Scientist: The target is a putative DNA-binding protein from Desulfovibrio sp. DV: MPSPMETVTIPDRLHFPGLLVVRMEDASMEPVIRRHAFVGIDRRRTTLASGELYALDIVPEGLVLIRVMVDTENRRYVLQSENGQPPRHYPFAAPGLTSLGRVVWVIQEL

The starting nanobody, numbered sequentially along its chain, is: QVQLVESGGGLVQAGGSLRLSCAASGLTFSSSTTGWFRQAPGKEREFVAAIGLGGDIVYADSVKGRFTISRDNSKNTQYLQMNSLKPEDTAVYYCAAQDYRGSVGSGGLRYWGQGTQVTVSS

Folding the sequences together gives this model.
Amino acid sequence: MPSPMETVTIPDRLHFPGLLVVRMEDASMEPVIRRHAFVGIDRRRTTLASGELYALDIVPEGLVLIRVMVDTENRRYVLQSENGQPPRHYPFAAPGLTSLGRVVWVIQEL
Amino acid sequence: QVQLVESGGGLVQAGGSLRLSCAASGLTFSSSTTGWFRQAPGKEREFVAAIGLGGDIVYADSVKGRFTISRDNSKNTQYLQMNSLKPEDTAVYYCAAQDYRGSVGSGGLRYWGQGTQVTVSS
Repeated sequence: MPSPMETVTIPDRLHFPGLLVVRMEDASMEPVIRRHAFVGIDRRRTTLASGELYALDIVPEGLVLIRVMVDTENRRYVLQSENGQPPRHYPFAAPGLTSLGRVVWVIQEL
Repeated sequence: QVQLVESGGGLVQAGGSLRLSCAASGLTFSSSTTGWFRQAPGKEREFVAAIGLGGDIVYADSVKGRFTISRDNSKNTQYLQMNSLKPEDTAVYYCAAQDYRGSVGSGGLRYWGQGTQVTVSS
């Protein structure tokens, strides 16, 4: 069973209706998002804008935080981790990708 | 506390059908990614079918056209209808789920059942 989630107190201006806060468990987005960071996701902003960070549900992998590039010419998303791994390509037509929202803040130790 | 409980496994002849069920408590399937995985003896666990947060359904190529995943949200239960079963489908079948609260990057779906055995004889 997973451990209970640690909580964080945040400045009022970082809180809004539709905020989702998650804990980063891997190093795939380092150094931009470090392992154990608290990450604020705006669930009202689900449309994928090129170059921005998003929380995605990718079946069957689960929840990921990742940078999205929209490649309209090749009709695909290019999903880029920040840790030097090669990009992943996800065709627009493929099922199983759902945007949960845009990453809007990170609280982390350096 | 999240619990996922599978049922409906058993012994069946090749070409036959079984319907697996998975009931959840502590987690709401209608707001989760939910799915089925299986593991045959001596092999790695493999993906079978899942329903994502957006409602998209994804199947492994080996079961596409034969298996159907569904959910009954009023019962907080997901199902795997398995038709045209083959001996190669023999495995322990696991219910799995992930809601969007908590953590990301844990390497797959967070919650797992204990499994139900499916045995397909030739």

Colleague: All structures and binding effects here are computational predictions, and none has been measured experimentally.

Scientist: The first mutant is V104P, in the binder's CDR3. The valine rests against target V22, M24, L63 and L65, and forms backbone hydrogen bonds with R23 and E25. What happens?

Colleague: It is a predicted gain and becomes the running best. The proline only grazes target V21, and the binder settles differently. Binder F47 reaches target V59, and binder Y100 hydrogen-bonds to target D57. Binder L53 and G54 lose their hydrogen bonds to target D57 and T98, and L53 leaves target L100. Proline restricts the backbone and may favor this new arrangement, though the contacts alone don't explain the gain.

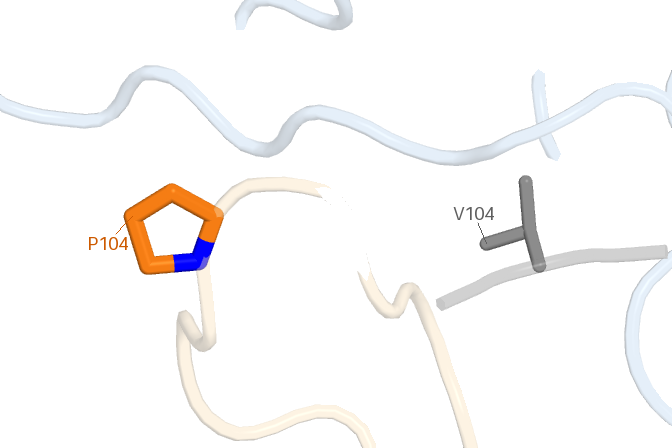
V104P, with the old binder overlaid on the new pose, the old side chain gray and the new one orange; target residues, blue in later close-ups, are too distant to appear. Each close-up shows one of several predicted models, with close polar atoms joined by dashes; the description keeps to bonds found in a majority of the models.

Scientist: With P104 kept, what about R101S? That CDR3 arginine has no lasting contact with the target.

Colleague: This is expected to enhance affinity, so it joins the running best. The backbone of S101 hydrogen-bonds to target R43. Binder G54 regains target T98 and binder L109 meets target M5, while binder L53 slips off target D57. Removing a long, positive side chain plausibly lets the loop approach the positive R43.

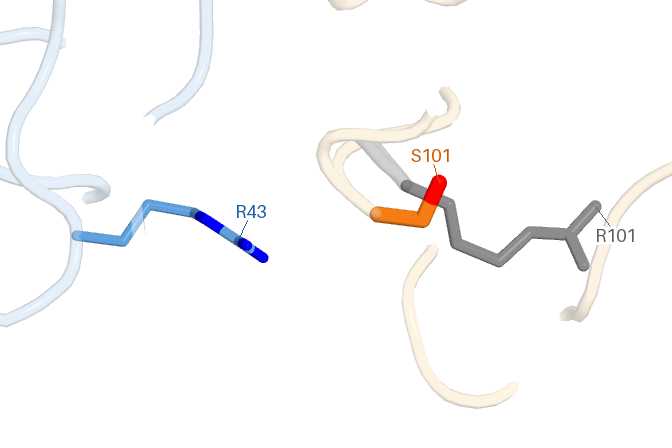
R101S beside target R43.

Scientist: And G107S, where the CDR3 glycine brushes target M5, V21, V22 and L63?

Colleague: Predicted binding is essentially unchanged, and the glycine stays. Serine lightly touches target L20, V21 and V22, hydrophobic side chains that offer its hydroxyl little.

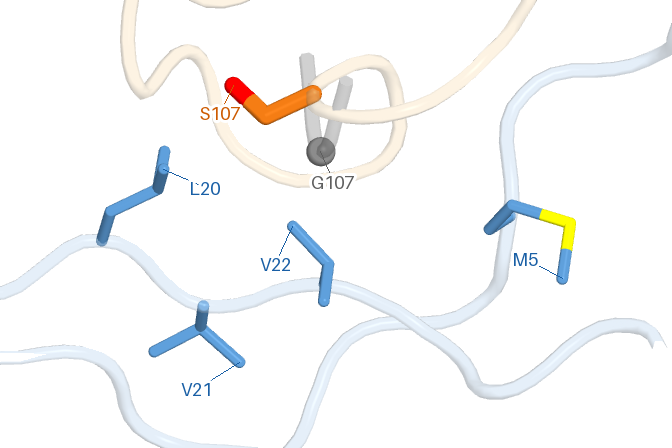
G107S with target M5, L20, V21 and V22.

Scientist: Binder Q98, also in CDR3, just reaches target G62 and L63. How does Q98R fare?

Colleague: It underperforms in silico. The arginine lies against target G62 and binder L53 recovers target L100, but binder Y100 loses a hydrogen bond to the backbone of target L63. The longer side chain may unsettle that nearby tyrosine.

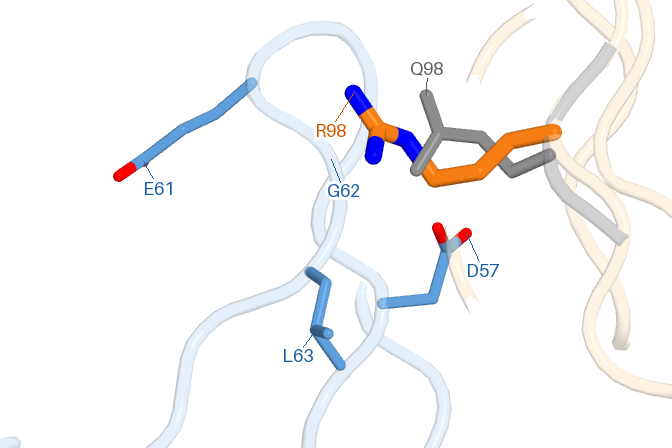
Q98R with target D57, E61, G62 and L63.

Scientist: What about Y111F, at the end of CDR3, where the tyrosine leans on target P2?

Colleague: The prediction hardly moves, so tyrosine remains. Phenylalanine keeps no regular contact, suggesting that the touch on P2 is worth little.

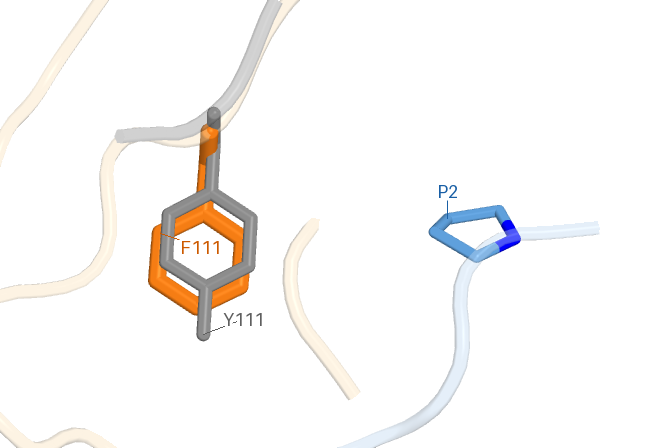
Y111F near target P2.

Scientist: Nearby, binder L109 sits against target M5. What does L109T do?

Colleague: It is computed to be neutral and isn't kept. The shorter threonine lets go of M5, while binder L53 returns to target D57. The methionine contact seems dispensable.

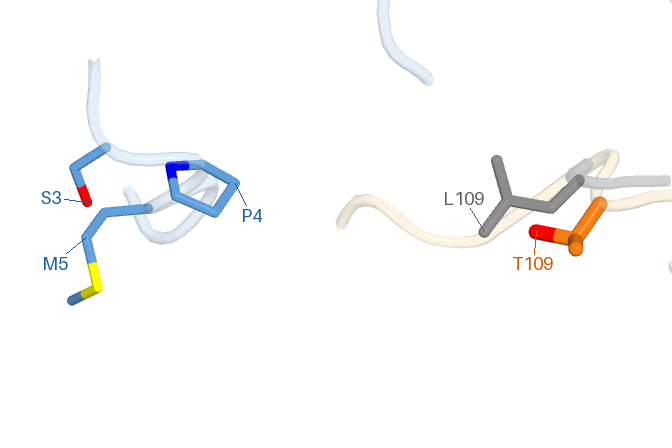
L109T with target S3, P4 and M5.

Scientist: In CDR2, binder G52 skims target D57 and V59. What comes of G52A?

Colleague: That mutant is expected to be a stronger binder, and A52 joins P104 and S101 in the running best. Alanine lightly touches the same residues plus target T98, although binder G54 loses its hydrogen bond to T98. The methyl group may fill a little space or steady the loop, but such faint contacts leave the reason uncertain.

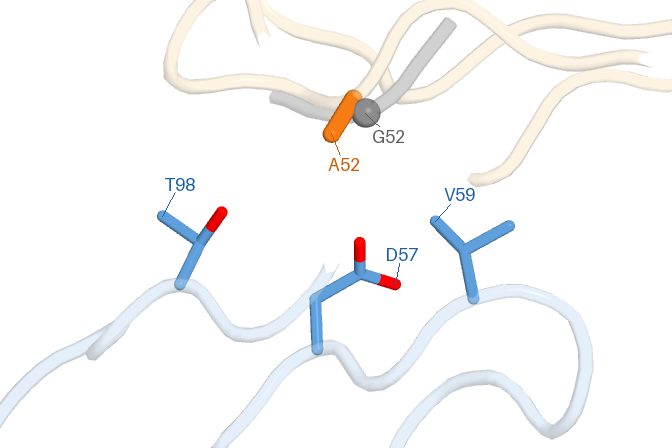
G52A with target D57, V59 and T98.

Scientist: In CDR1, binder T33 nestles against target D57 and hydrogen-bonds to it. And T33I?

Colleague: That gives a predicted loss. Isoleucine still touches D57 but has no hydroxyl to bond with it. Binder D56 also loses its hold on target P95 and the G96 backbone. The aspartate's carboxylate probably needs a polar partner here.

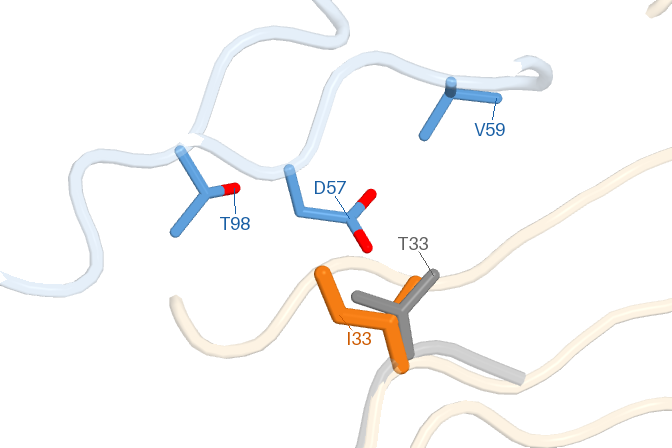
T33I with target D57, V59 and T98.

Scientist: How does Y111F do with A52 present? The binder's tyrosine now has no persistent target contact.

Colleague: Again there is no appreciable predicted change, and it isn't adopted. Phenylalanine finds no partner either, so the hydroxyl appears unimportant.

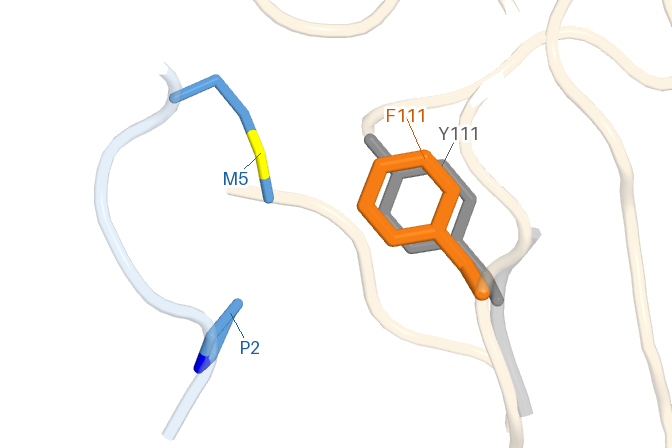
Y111F with target P2 and M5.

Scientist: Binder L109 now only brushes target M5. What about L109I?

Colleague: It performs about equally in silico, so leucine stays. Isoleucine sits more firmly against M5, but that contact apparently adds little.

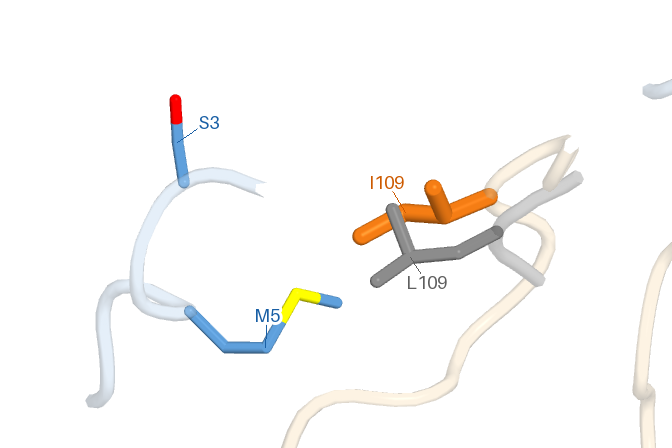
L109I with target S3 and M5.

Scientist: At the start of CDR2, binder A50 touches target V59. What happens with A50E?

Colleague: Expected affinity stays about level, and alanine is retained. Glutamate preserves the V59 contact, and binder Q98 settles against target G62. Its methylene groups may stand in for alanine's methyl.

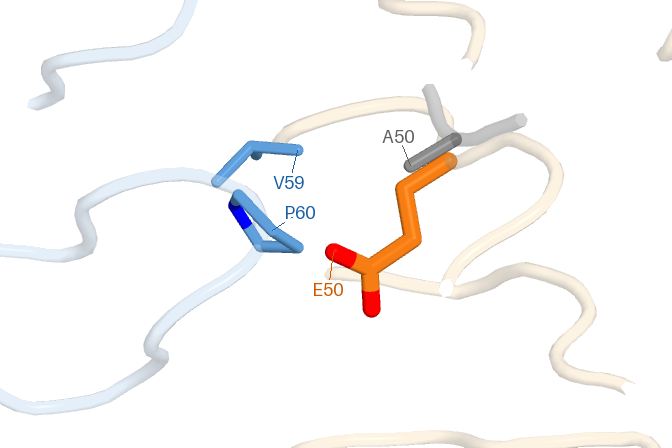
A50E with target V59 and P60.

Scientist: Binder Y100 lies against target D57, L63 and L100, hydrogen-bonding to D57 and the L63 backbone. What does Y100K do?

Colleague: It brings a large predicted loss. Lysine gives up those contacts and puts its positive charge near target R43. The binder moves, bringing its P104 to target V22 and E25 and its L53 to D57. Meanwhile binder T33 no longer rests against D57, and binder S101 and R110 lose their hydrogen bonds to target R43 and P60. Losing the ring and hydroxyl probably does the damage, compounded by charge repulsion.

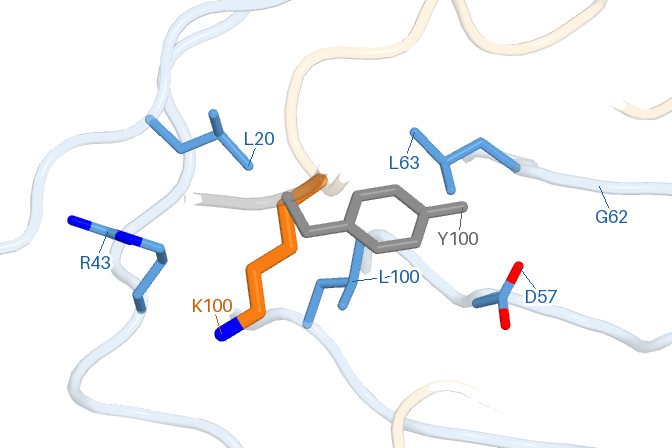
Y100K with target L20, R43, D57, G62, L63 and L100.

Scientist: What about Y111R, replacing the binder tyrosine that has no regular partner?

Colleague: The computed result is a tie, leaving the running best as it is. Arginine grazes target M5, and binder Q98 gains a hydrogen bond to target D57. Position 111 seems peripheral enough to accept a charge.

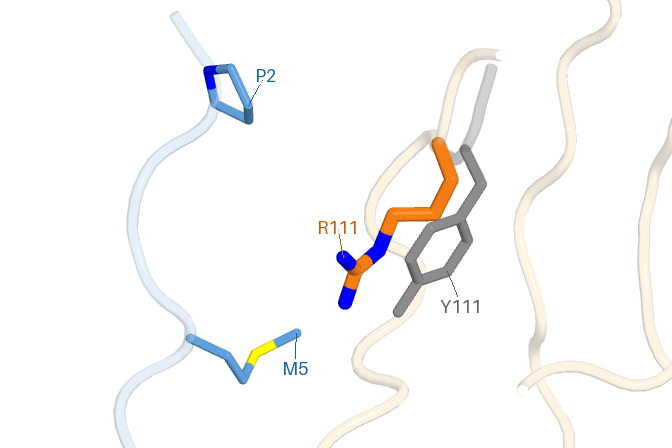
Y111R with target P2 and M5.

Scientist: And L109H, in place of the leucine that lightly touches target M5?

Colleague: It makes no real difference to predicted binding and isn't carried forward. Histidine has no lasting contact. As with threonine and isoleucine, the target seems indifferent to this side chain.

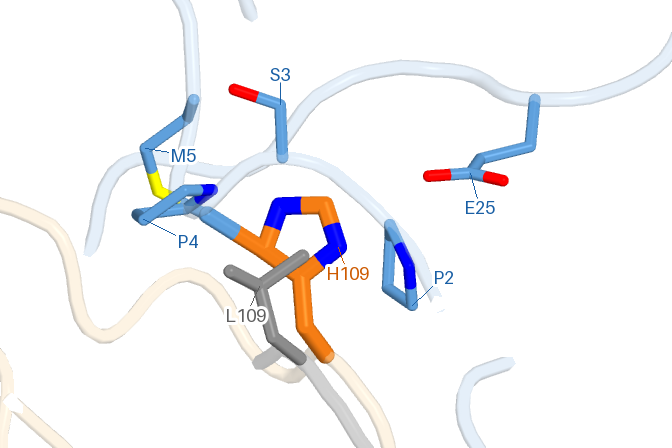
L109H with target P2, S3, P4, M5 and E25.

Scientist: How about A50P, at the binder alanine resting on target V59?

Colleague: That is computed to be strongly unfavorable. Proline still touches V59, but framework residue F47 of the binder loses its own contact there. Since glutamate is tolerated, the likely problem is the backbone: proline lacks an amide hydrogen and could distort the strand leading into CDR2.

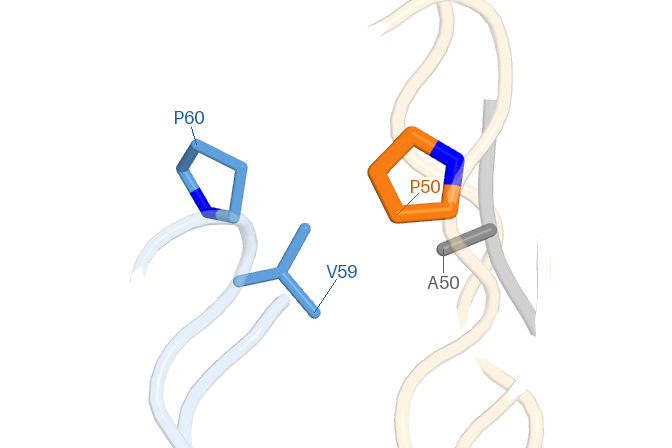
A50P with target V59 and P60.

Scientist: What does Y100I do, given the tyrosine's contacts with target D57, L63 and L100?

Colleague: It is expected to be a much weaker binder. Isoleucine keeps only target L100, both hydrogen bonds disappear, and binder T33 is less snug against D57. Together with the lysine result, this suggests the site needs tyrosine's reach, ring and hydrogen bonding, which hydrophobicity alone can't replace.

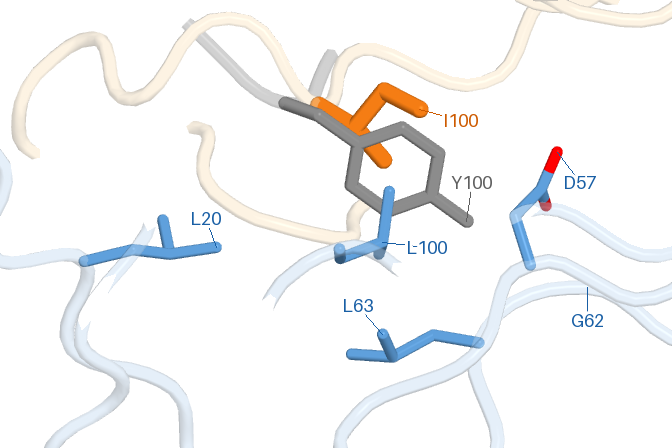
Y100I with target L20, D57, G62, L63 and L100.

Scientist: Binder S101 hydrogen-bonds through its backbone to target R43. What about S101L?

Colleague: The substitution is expected to reduce affinity. Leucine presses against R43, but the hydrogen bond goes, as does the close fit of binder T33 against target D57. Both arginine and leucine trail serine in the predictions, so a small side chain may be what lets the backbone approach.

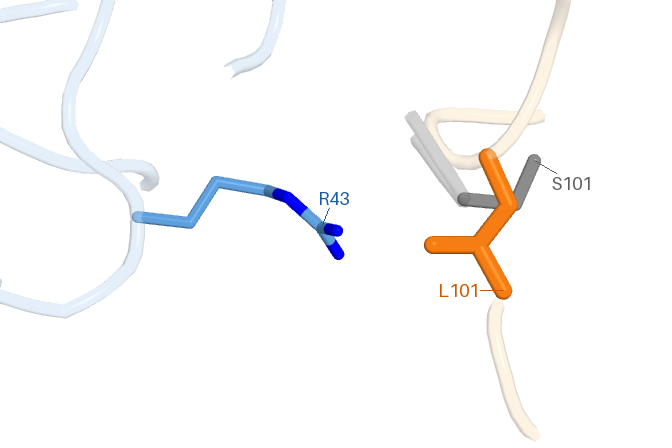
S101L beside target R43.

Scientist: In CDR3, binder R110 hydrogen-bonds to the backbone of target P60. How does R110M fare?

Colleague: The result is a predicted loss. Methionine forms no stable contact. It has much of arginine's length but cannot donate that hydrogen bond, which probably explains the drop.

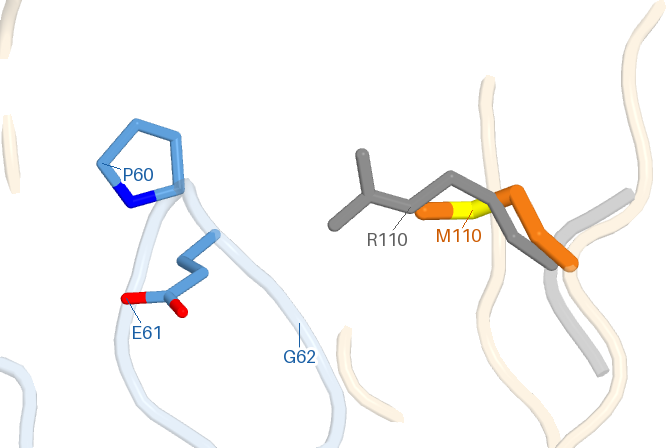
R110M with target P60, E61 and G62.

Scientist: And G107I, where the binder's glycine skims target V21, V22 and L63?

Colleague: It is computed to be unfavorable. Isoleucine fits against target L20 and V22, but binder S101 loses its bond to target R43, and binder T33 loosens against target D57. Serine is tolerated here, so the bulkier group may nudge the loop away from more useful contacts.

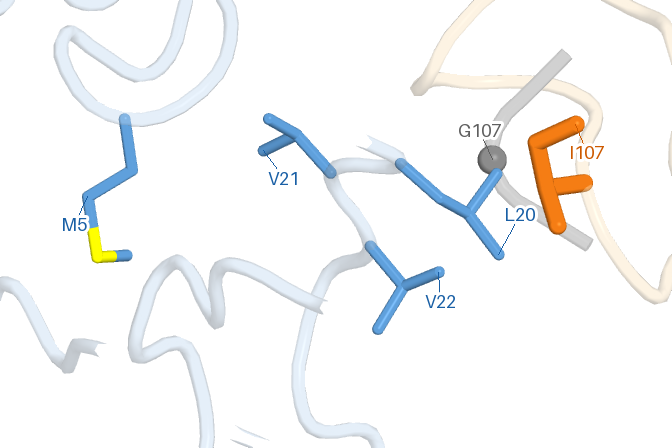
G107I with target M5, L20, V21 and V22.

Scientist: Which design comes out best overall?

Colleague: The one carrying G52A, R101S and V104P. It far outperforms the starting nanobody in silico, and its interface is predicted with confidence. Its sequence is: QVQLVESGGGLVQAGGSLRLSCAASGLTFSSSTTGWFRQAPGKEREFVAAIALGGDIVYADSVKGRFTISRDNSKNTQYLQMNSLKPEDTAVYYCAAQDYSGSPGSGGLRYWGQGTQVTVSS

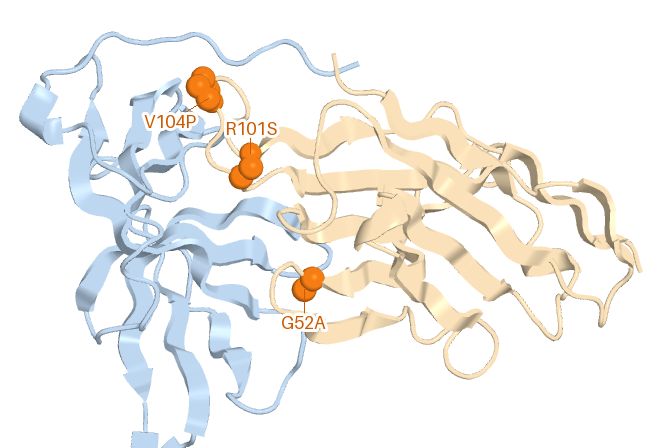
The final complex, with the target pale blue, the binder pale orange and the side chains that differ from the start as orange spheres.

Scientist: So what does this target want from a binder?

Colleague: The predictions favor polar partners for target D57, surrounded by hydrophobic contacts. Binder Y100 is central, bonding to D57 and the L63 backbone while covering target L63 and L100. Binder T33 supplies another hydroxyl for D57, and binder R110 a donor for the target's P60 backbone.

Binder F37, F47, A50 and V58 cover the hydrophobic patch at target V59 and P60, and binder D56 holds target P95 and G96. Of these, only position 50 is varied, so the others' roles are inferred from the model.

The predictions also favor a small serine at binder position 101 beside target R43, alanine at 52 and proline at 104, while 109 and 111 accept every replacement tried. They argue against proline at 50, arginine at 98, bulk at 101 or 107, positive side chains near target R43, and trading the hydrogen bonds of T33, Y100 or R110 for purely hydrophobic side chains.